# Fitting an antibody to a stress-response barrel protein

How can antibody loops hold a surface that mixes oily side chains with charges and exposed backbone? Covering nonpolar groups is favorable, but burying a polar group without a partner has a cost. The helices, strands and loops of this site, on a stress-response A/B barrel domain-containing protein from Actinomycetes, pose that problem.

Target sequence: MTVHMGMLTLVETSTLADRESIRDGLEALVGVVPGLEKADVHFDLGLKDGNAALVFAMTFDSEESWRGYGAHPAHVAVIQERIAPVLASKSFVQIDGPLA

Starting antibody Fv: VH: EVQLVESGGGLVQPGGSLRLSCAASGFADDTLFDHWVRQAPGKGLEWVAVIDYFIDETAYADSVKGRFTISADTSKNTAYLQMNSLRAEDTAVYYCARPELSLDNGMAYWGQGTLVTVSS VL: DIQMTQSPSSLSASVGDRVTITCRASQDISKFNAWYQQKPGKAPKLLIYSRDKRVSGVPSRFSGSGSGTDFTLTISSLQPEDFATYYCQQVFWVPYTFGQGTKVEIK

The two are predicted to dock like this:
């Protein structure tokens, strides 16, 4: 299994509704994107200034499934409609899964 | 007002190399993908490669994998296709194309194409 | 890889005819089919996306339909400017394969 993890830092003007929109969009990809088995999205607790706004872990049945995810139209719609309007920066890693 | 313009095509011997360029103008800064599609003379369209600016990944058709490299210089709004170890079957018009994201990644924007001829 | 098998490879028709072109994907691609028109010496032009949605400015005589594996482009009343080659494409999964094309010729 391959887990694609990311932290998204959002612009200062972003709101809780923006974070919820991103989470809902990412979670809805399960069952739509081939080989995407699980989407875990969690918001930062706000314990320190400057933290990323949220973290996600997208669990794929294979590396091949992850390689098709990036350009998949449903994922691109989440990026364009929900992430890009409020995104300040991003950081990604792919690791062996599953997570516990 | 958006425009894609390919350049760098020409005549090359088998085993040679060429680099194609795709200059973009008039697009918003949130472009996510650039694609290359080719068409051999009298033949159909063949998808060749994509660069994904969000995840920073590339993908290739099996027919070119290991020989072609897609890249970009975002400061110049230009994508590139580096073609190495060229073969006669690589002879084609090469188009760059951009999907329209609101059209579920349909390839809405195309350049005019640049001809690559691989012949001894 | 997902193959897109397009049929027929060519057809002859008269102005006013109803034209139907089919495309079959080797596996389920959901709605992620697109159709293109290409005239000689020109880049392809996107007509239909998401199986059945027409791009703004494309004449209403063009329509798309289908399932997850079987897709159809219909031209309800062929016009002189419609004599061209048509391609289907899947945009579901890399590599984003095209059908072989259908050349629509004047009878």

All structures and binding outcomes here come from a predictive model, and none is measured experimentally. Numbering is sequential along each chain, and residues without a chain label belong to the target. Each variant is built on and compared with the reference, the best design so far.

## 1. Heavy-chain I55M + light-chain F92S

Heavy-chain I55, in CDR-H2, rests against target strand residue F92. Light-chain F92, in CDR-L3, meets target P34 and H72. What do a flexible side chain and a small polar one do here?

Result: Predicted binding is greatly improved, and this variant becomes the reference. The methionine reaches H4, W66, Y69, G70 and H75, while the serine only grazes H72 and P73. Heavy-chain D56 gains a salt bridge to K90. Methionine's reach may explain the gain, but neither replacement is tested alone.

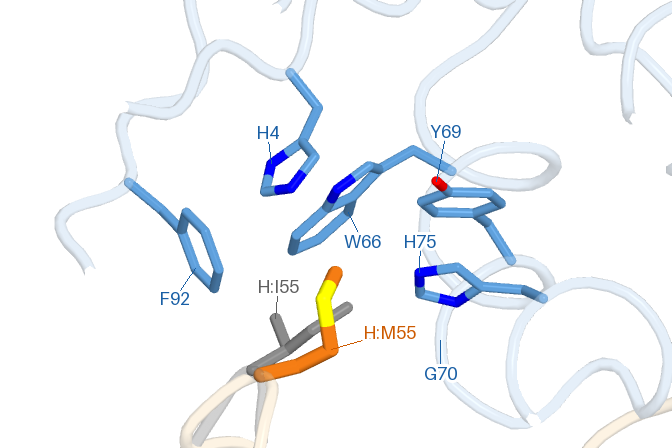
Heavy-chain I55M with target H4, W66, Y69, G70, H75 and F92, showing the old side chain in gray, the new in orange and the target in blue. The close-ups each come from a single predicted structure, whose polar contacts are dashed; the description keeps to bonds found in a majority of the models.

## 2. Heavy-chain L101K + light-chain Y96W

Heavy-chain L101, in CDR-H3, lies against helix residues V76 and Q80. Light-chain Y96, in CDR-L3, touches A71 and hydrogen-bonds to its backbone. How do a charge and a larger ring fare?

Result: The variant ranks higher and is the new reference. The lysine keeps only Q80, and the tryptophan brushes A71 without the hydrogen bond. Lysine may suit the polar surroundings of Q80, but the contacts do not explain the gain.

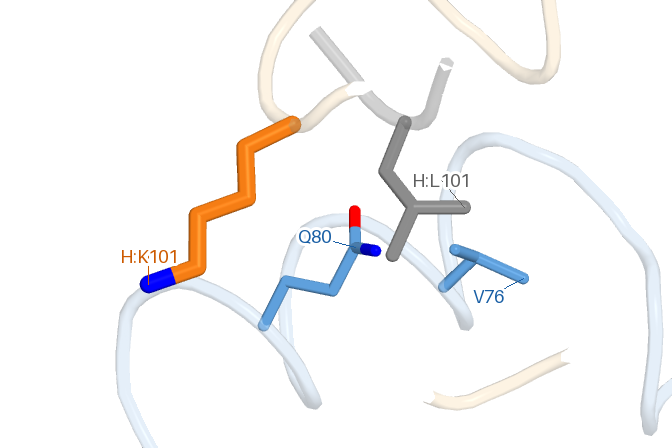
Heavy-chain L101K with target V76 and Q80.

## 3. Heavy-chain F54A + light-chain W93L

Heavy-chain F54, in CDR-H2, nestles among I79, I83, L87, K90 and target F92. Light-chain W93, in CDR-L3, touches P34 and G68. What happens when both shrink?

Result: By the model, this variant is much less likely to bind, and its position on the target is uncertain. Alanine probably leaves a largely hydrophobic pocket unfilled, though either replacement could contribute.

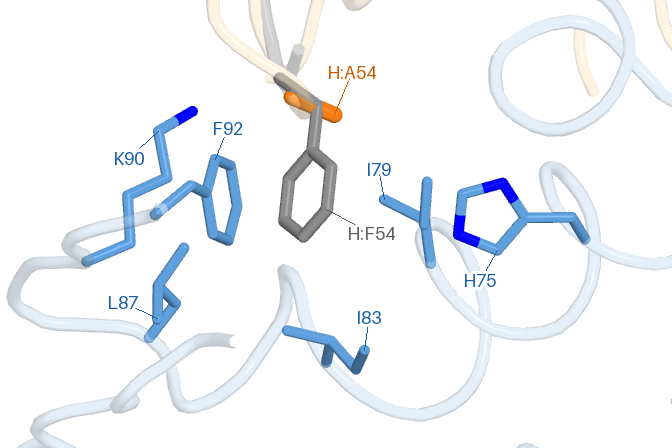
Heavy-chain F54A with target H75, I79, I83, L87, K90 and F92.

## 4. Heavy-chain L32T + F33R

In CDR-H1, heavy-chain L32 contacts I79 and Q80, and heavy-chain F33 contacts A71 and V76. What is the effect of making both polar?

Result: The modelled interaction gets much weaker, so the reference stays. The threonine hydrogen-bonds to Q80 and the arginine to the G70 backbone, while heavy-chain M55 loses H4. The new bonds probably cannot repay the cost of placing polar groups against V76 and I79.

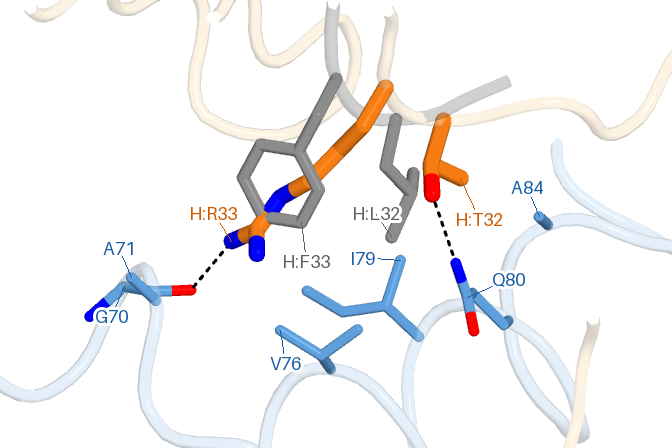
Heavy-chain L32T + F33R with target G70, A71, V76, I79, Q80 and A84.

## 5. Heavy-chain F54A + light-chain S92Y

Heavy-chain F54 occupies the pocket between helix and strand, while light-chain S92 skims H72 and P73. What if one position loses a ring and the other gains one?

Result: The predicted effect is strongly negative. The tyrosine meets H72, and the alanine keeps I79 but gives up I83, L87 and target F92. New backbone hydrogen bonds from heavy-chain positions 53 and 54 to K90 apparently cannot make up for the emptied pocket.

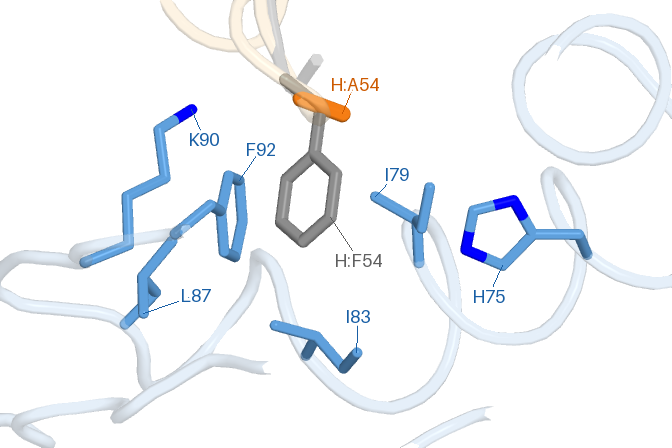
Heavy-chain F54A with target H75, I79, I83, L87, K90 and F92.

## 6. Heavy-chain F54A + M55F

Heavy-chain F54 sits by I79 and L87, and heavy-chain M55 spans H4, W66, Y69, G70 and H75. What does moving the ring along one position do?

Result: The variant ranks far lower, and the model cannot place it reliably. These neighbors contact different patches, so a ring at the second position probably cannot stand in for the first.

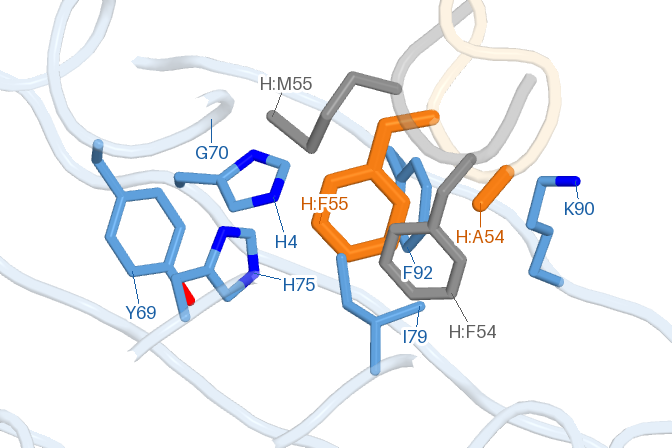
Heavy-chain F54A + M55F with target H4, Y69, G70, H75, I79, K90 and F92.

## 7. Heavy-chain Y53F + F54I

Heavy-chain Y53, also in CDR-H2, just reaches K90 beside the pocket holding heavy-chain F54. How does losing a hydroxyl combine with swapping a ring for a branched chain?

Result: Predicted binding is sharply reduced, with no dependable binding geometry. Isoleucine is hydrophobic, so the pocket may also require a particular shape, although the lost hydroxyl could matter too.

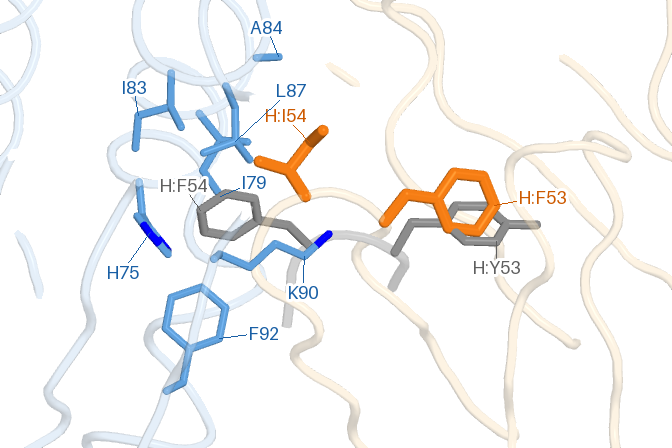
Heavy-chain Y53F + F54I with target H75, I79, I83, A84, L87, K90 and F92.

## 8. Heavy-chain F54S + light-chain S92K

Heavy-chain F54 has mostly nonpolar neighbors such as I83 and L87, and light-chain S92 lightly touches H72 and P73. What follows from a hydroxyl at one and a charge at the other?

Result: The model rates binding far less likely and settles on no clear arrangement. Serine seems too small and polar for the pocket. The lysine's share is unknown.

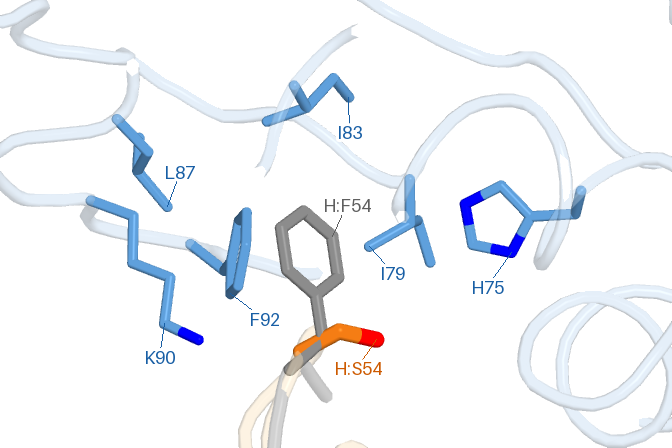
Heavy-chain F54S with target H75, I79, I83, L87, K90 and F92.

## 9. Heavy-chain F54M + K101L

Heavy-chain F54 bridges helix and strand, and heavy-chain K101 lies along Q80. How do methionine and the original leucine compare?

Result: This pair ranks far below the reference. The leucine regains V76. The methionine touches I79, L87 and K90 and forms a backbone hydrogen bond to K90, but misses I83 and target F92. A flexible chain may fill the pocket less fully than a ring, though restoring leucine may also cost something.

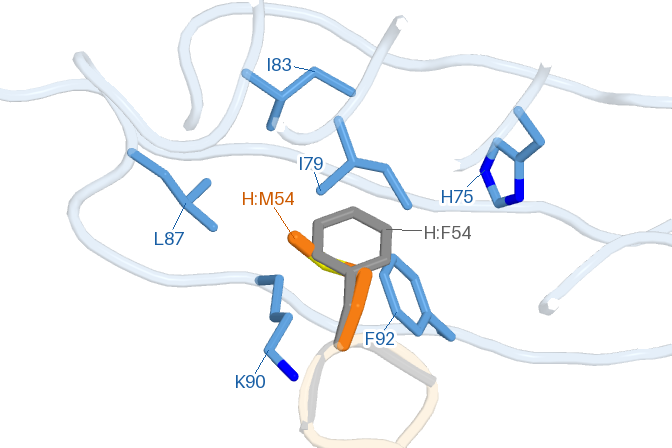
Heavy-chain F54M with target H75, I79, I83, L87, K90 and F92.

## 10. Heavy-chain Y53R + K101S

Heavy-chain Y53 grazes K90, and heavy-chain K101 contacts Q80. What comes of moving a positive charge from CDR-H3 to CDR-H2?

Result: The modelled interaction weakens greatly. The arginine remains near K90, where like charges may repel, and the serine touches Q80 and E81. CDR-H1 also shifts: heavy-chain L32 trades I79 and Q80 for A84, and heavy-chain F33 trades A71 for I79 and Q80.

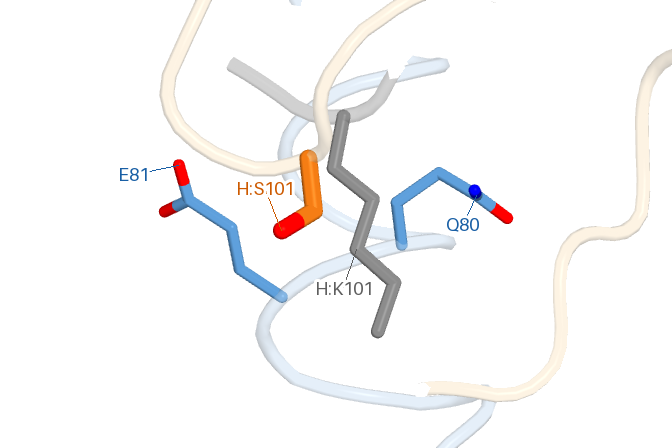
Heavy-chain K101S with target Q80 and E81.

## 11. Heavy-chain D30V + D56W

Heavy-chain D30, in CDR-H1, has no lasting partner on the target, while heavy-chain D56, in CDR-H2, forms the salt bridge to K90. What if both acids become hydrophobic?

Result: Predicted binding drops steeply. The valine brushes A84, and the tryptophan finds no consistent contact. Losing the charge pair with K90 is the likeliest cause.

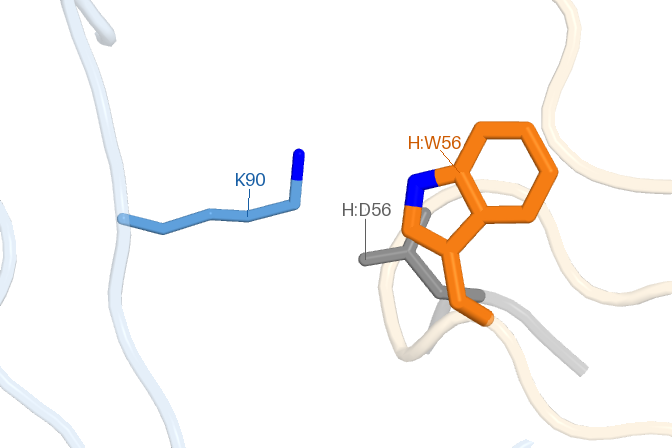
Heavy-chain D56W with target K90.

## 12. Heavy-chain L32A + E57F

Heavy-chain L32 covers I79 and Q80, and heavy-chain E57, in CDR-H2, leans on W66. How does trimming one while making the other aromatic turn out?

Result: The variant ranks much lower. The alanine retains only Q80, and the phenylalanine meets G70 instead of W66. Uncovering I79 and leaving W66 could each be responsible.

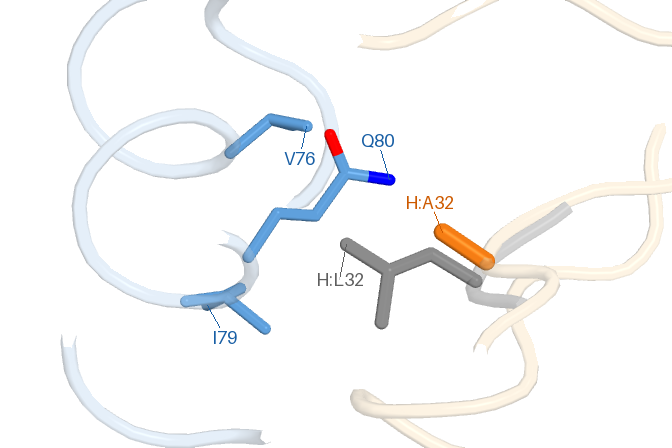
Heavy-chain L32A with target V76, I79 and Q80.

## 13. Heavy-chain D30F + light-chain F32Y

Heavy-chain D30 makes no regular contact, and light-chain F32, in CDR-L1, rests on P73. What do an added ring and an added hydroxyl do?

Result: The predicted effect is positive, and this variant becomes the reference. The phenylalanine reaches A84, the tyrosine touches H72 as well as P73, and heavy-chain L32 gains V76. Wider coverage plausibly helps, but the credit cannot be divided.

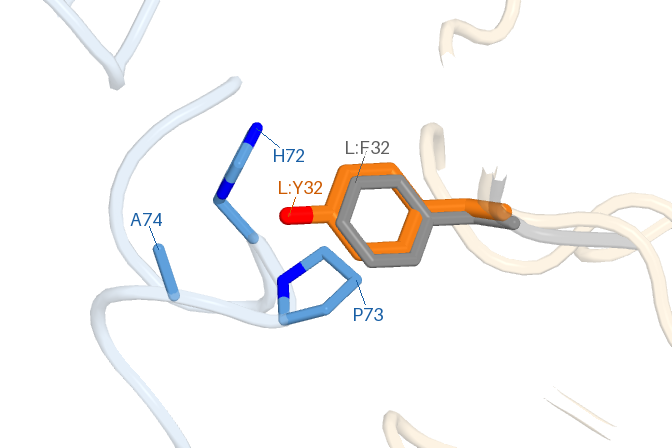
Light-chain F32Y with target H72, P73 and A74.

## 14. Heavy-chain F30T + N105Y

Heavy-chain F30 touches A84. Heavy-chain N105, in CDR-H3, hydrogen-bonds to the A71 backbone and contacts P73. What happens when the first shrinks and the second grows?

Result: Binding is much less likely, by the model. The threonine loses A84, and the tyrosine meets V76 without the backbone bond. Heavy-chain L32 also loses V76. Either replacement could account for the decline.

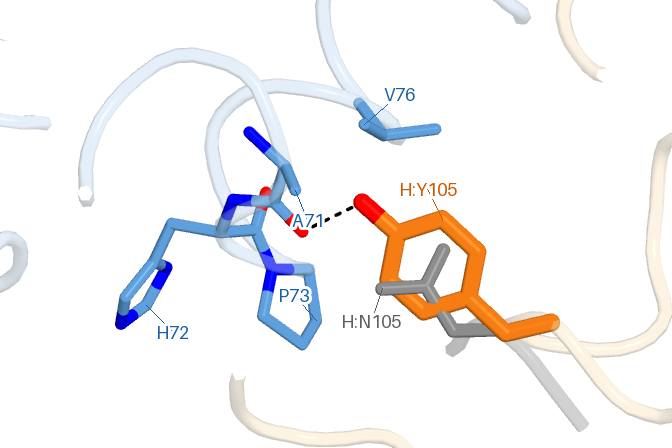
Heavy-chain N105Y with target A71, H72, P73 and V76.

## 15. Heavy-chain N105Y + light-chain V91L

Heavy-chain N105 binds the A71 backbone in the model, and light-chain V91, in CDR-L3, skims A71 and P73. What does enlarging both do?

Result: The modelled interaction becomes far weaker. The tyrosine lies along V76, A77 and Q80 and hydrogen-bonds to E81, while the leucine just reaches P73. Both variants with this tyrosine lose the A71 bond, suggesting that it matters more than added surface.

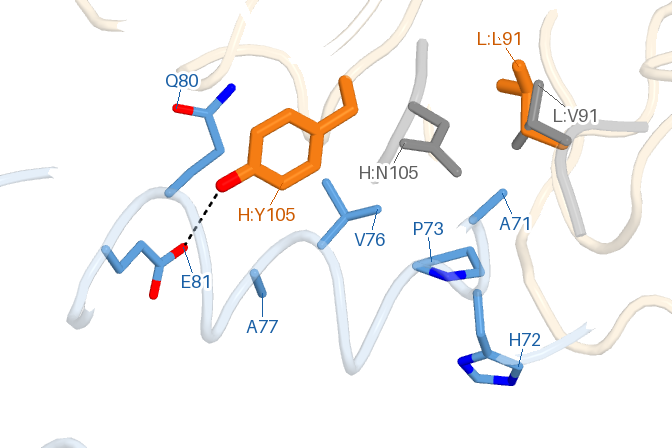
Heavy-chain N105Y + light-chain V91L with target A71, H72, P73, V76, A77, Q80 and E81.

## 16. Light-chain W93L + V94T

In CDR-L3, light-chain W93 now contacts E64, and light-chain V94 grazes A71. How do a smaller and a more polar side chain fare?

Result: Predicted binding is essentially unchanged, and the reference stays. The leucine brushes G68, the threonine stays near A71, and heavy-chain K101 gains a hydrogen bond to the Q80 backbone. This edge seems tolerant, which points to heavy-chain F54A as the main problem in variant 3.

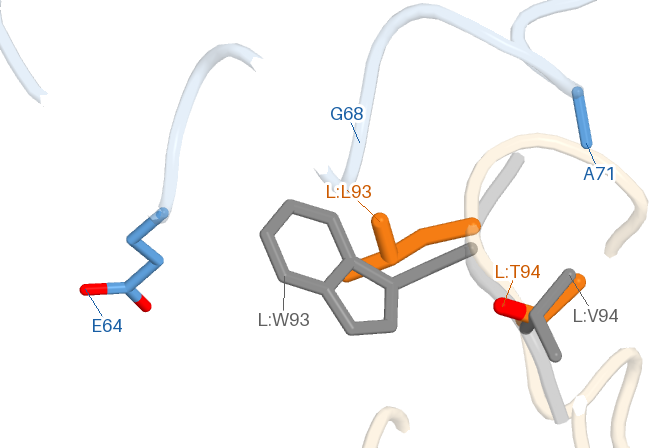
Light-chain W93L + V94T with target E64, G68 and A71.

## What does this target want?

The best design is variant 13, carrying heavy-chain D30F + I55M + L101K and light-chain F32Y + F92S + Y96W. It ranks far above the start, and its interface is predicted with confidence.

Final sequence: VH: EVQLVESGGGLVQPGGSLRLSCAASGFADFTLFDHWVRQAPGKGLEWVAVIDYFMDETAYADSVKGRFTISADTSKNTAYLQMNSLRAEDTAVYYCARPEKSLDNGMAYWGQGTLVTVSS VL: DIQMTQSPSSLSASVGDRVTITCRASQDISKYNAWYQQKPGKAPKLLIYSRDKRVSGVPSRFSGSGSGTDFTLTISSLQPEDFATYYCQQVSWVPWTFGQGTKVEIK

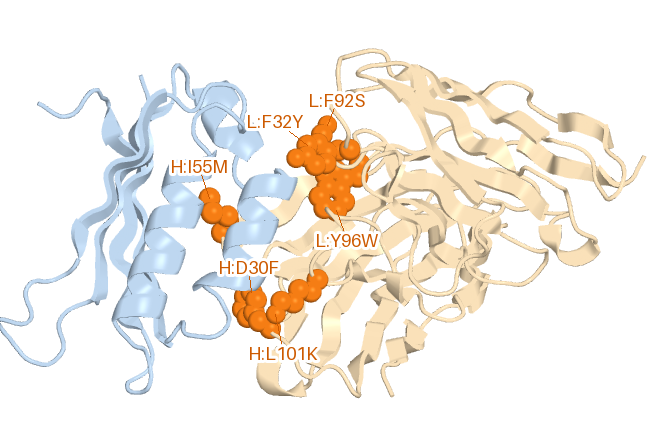
The final complex, with the target pale blue, the antibody pale orange and side chains that differ from the start as orange spheres.

The predictions favor an interface centered on CDR-H2. Heavy-chain F54 places an aromatic ring among I79, I83, L87, K90 and target F92, and every variant replacing it ranks far lower, though each carries another change. Beside it, the model favors flexible heavy-chain M55 toward H4 and W66, and acidic heavy-chain D56 opposite K90.

Hydrophobic heavy-chain F30, L32 and F33 cover A84, I79 and V76. Heavy-chain N105 offers a compact hydrogen-bonding group to the A71 backbone, and heavy-chain K101 suits the polar edge at Q80 and E81. Light-chain Y32 covers H72 and P73, while light-chain positions 93 and 94 appear more forgiving.

The predictions argue against emptying the aromatic pocket, putting polar groups over V76 and I79, or removing the acid near K90 or adding positive charge there. They also disfavor trading the A71 backbone bond for bulk, even when that brings new contacts.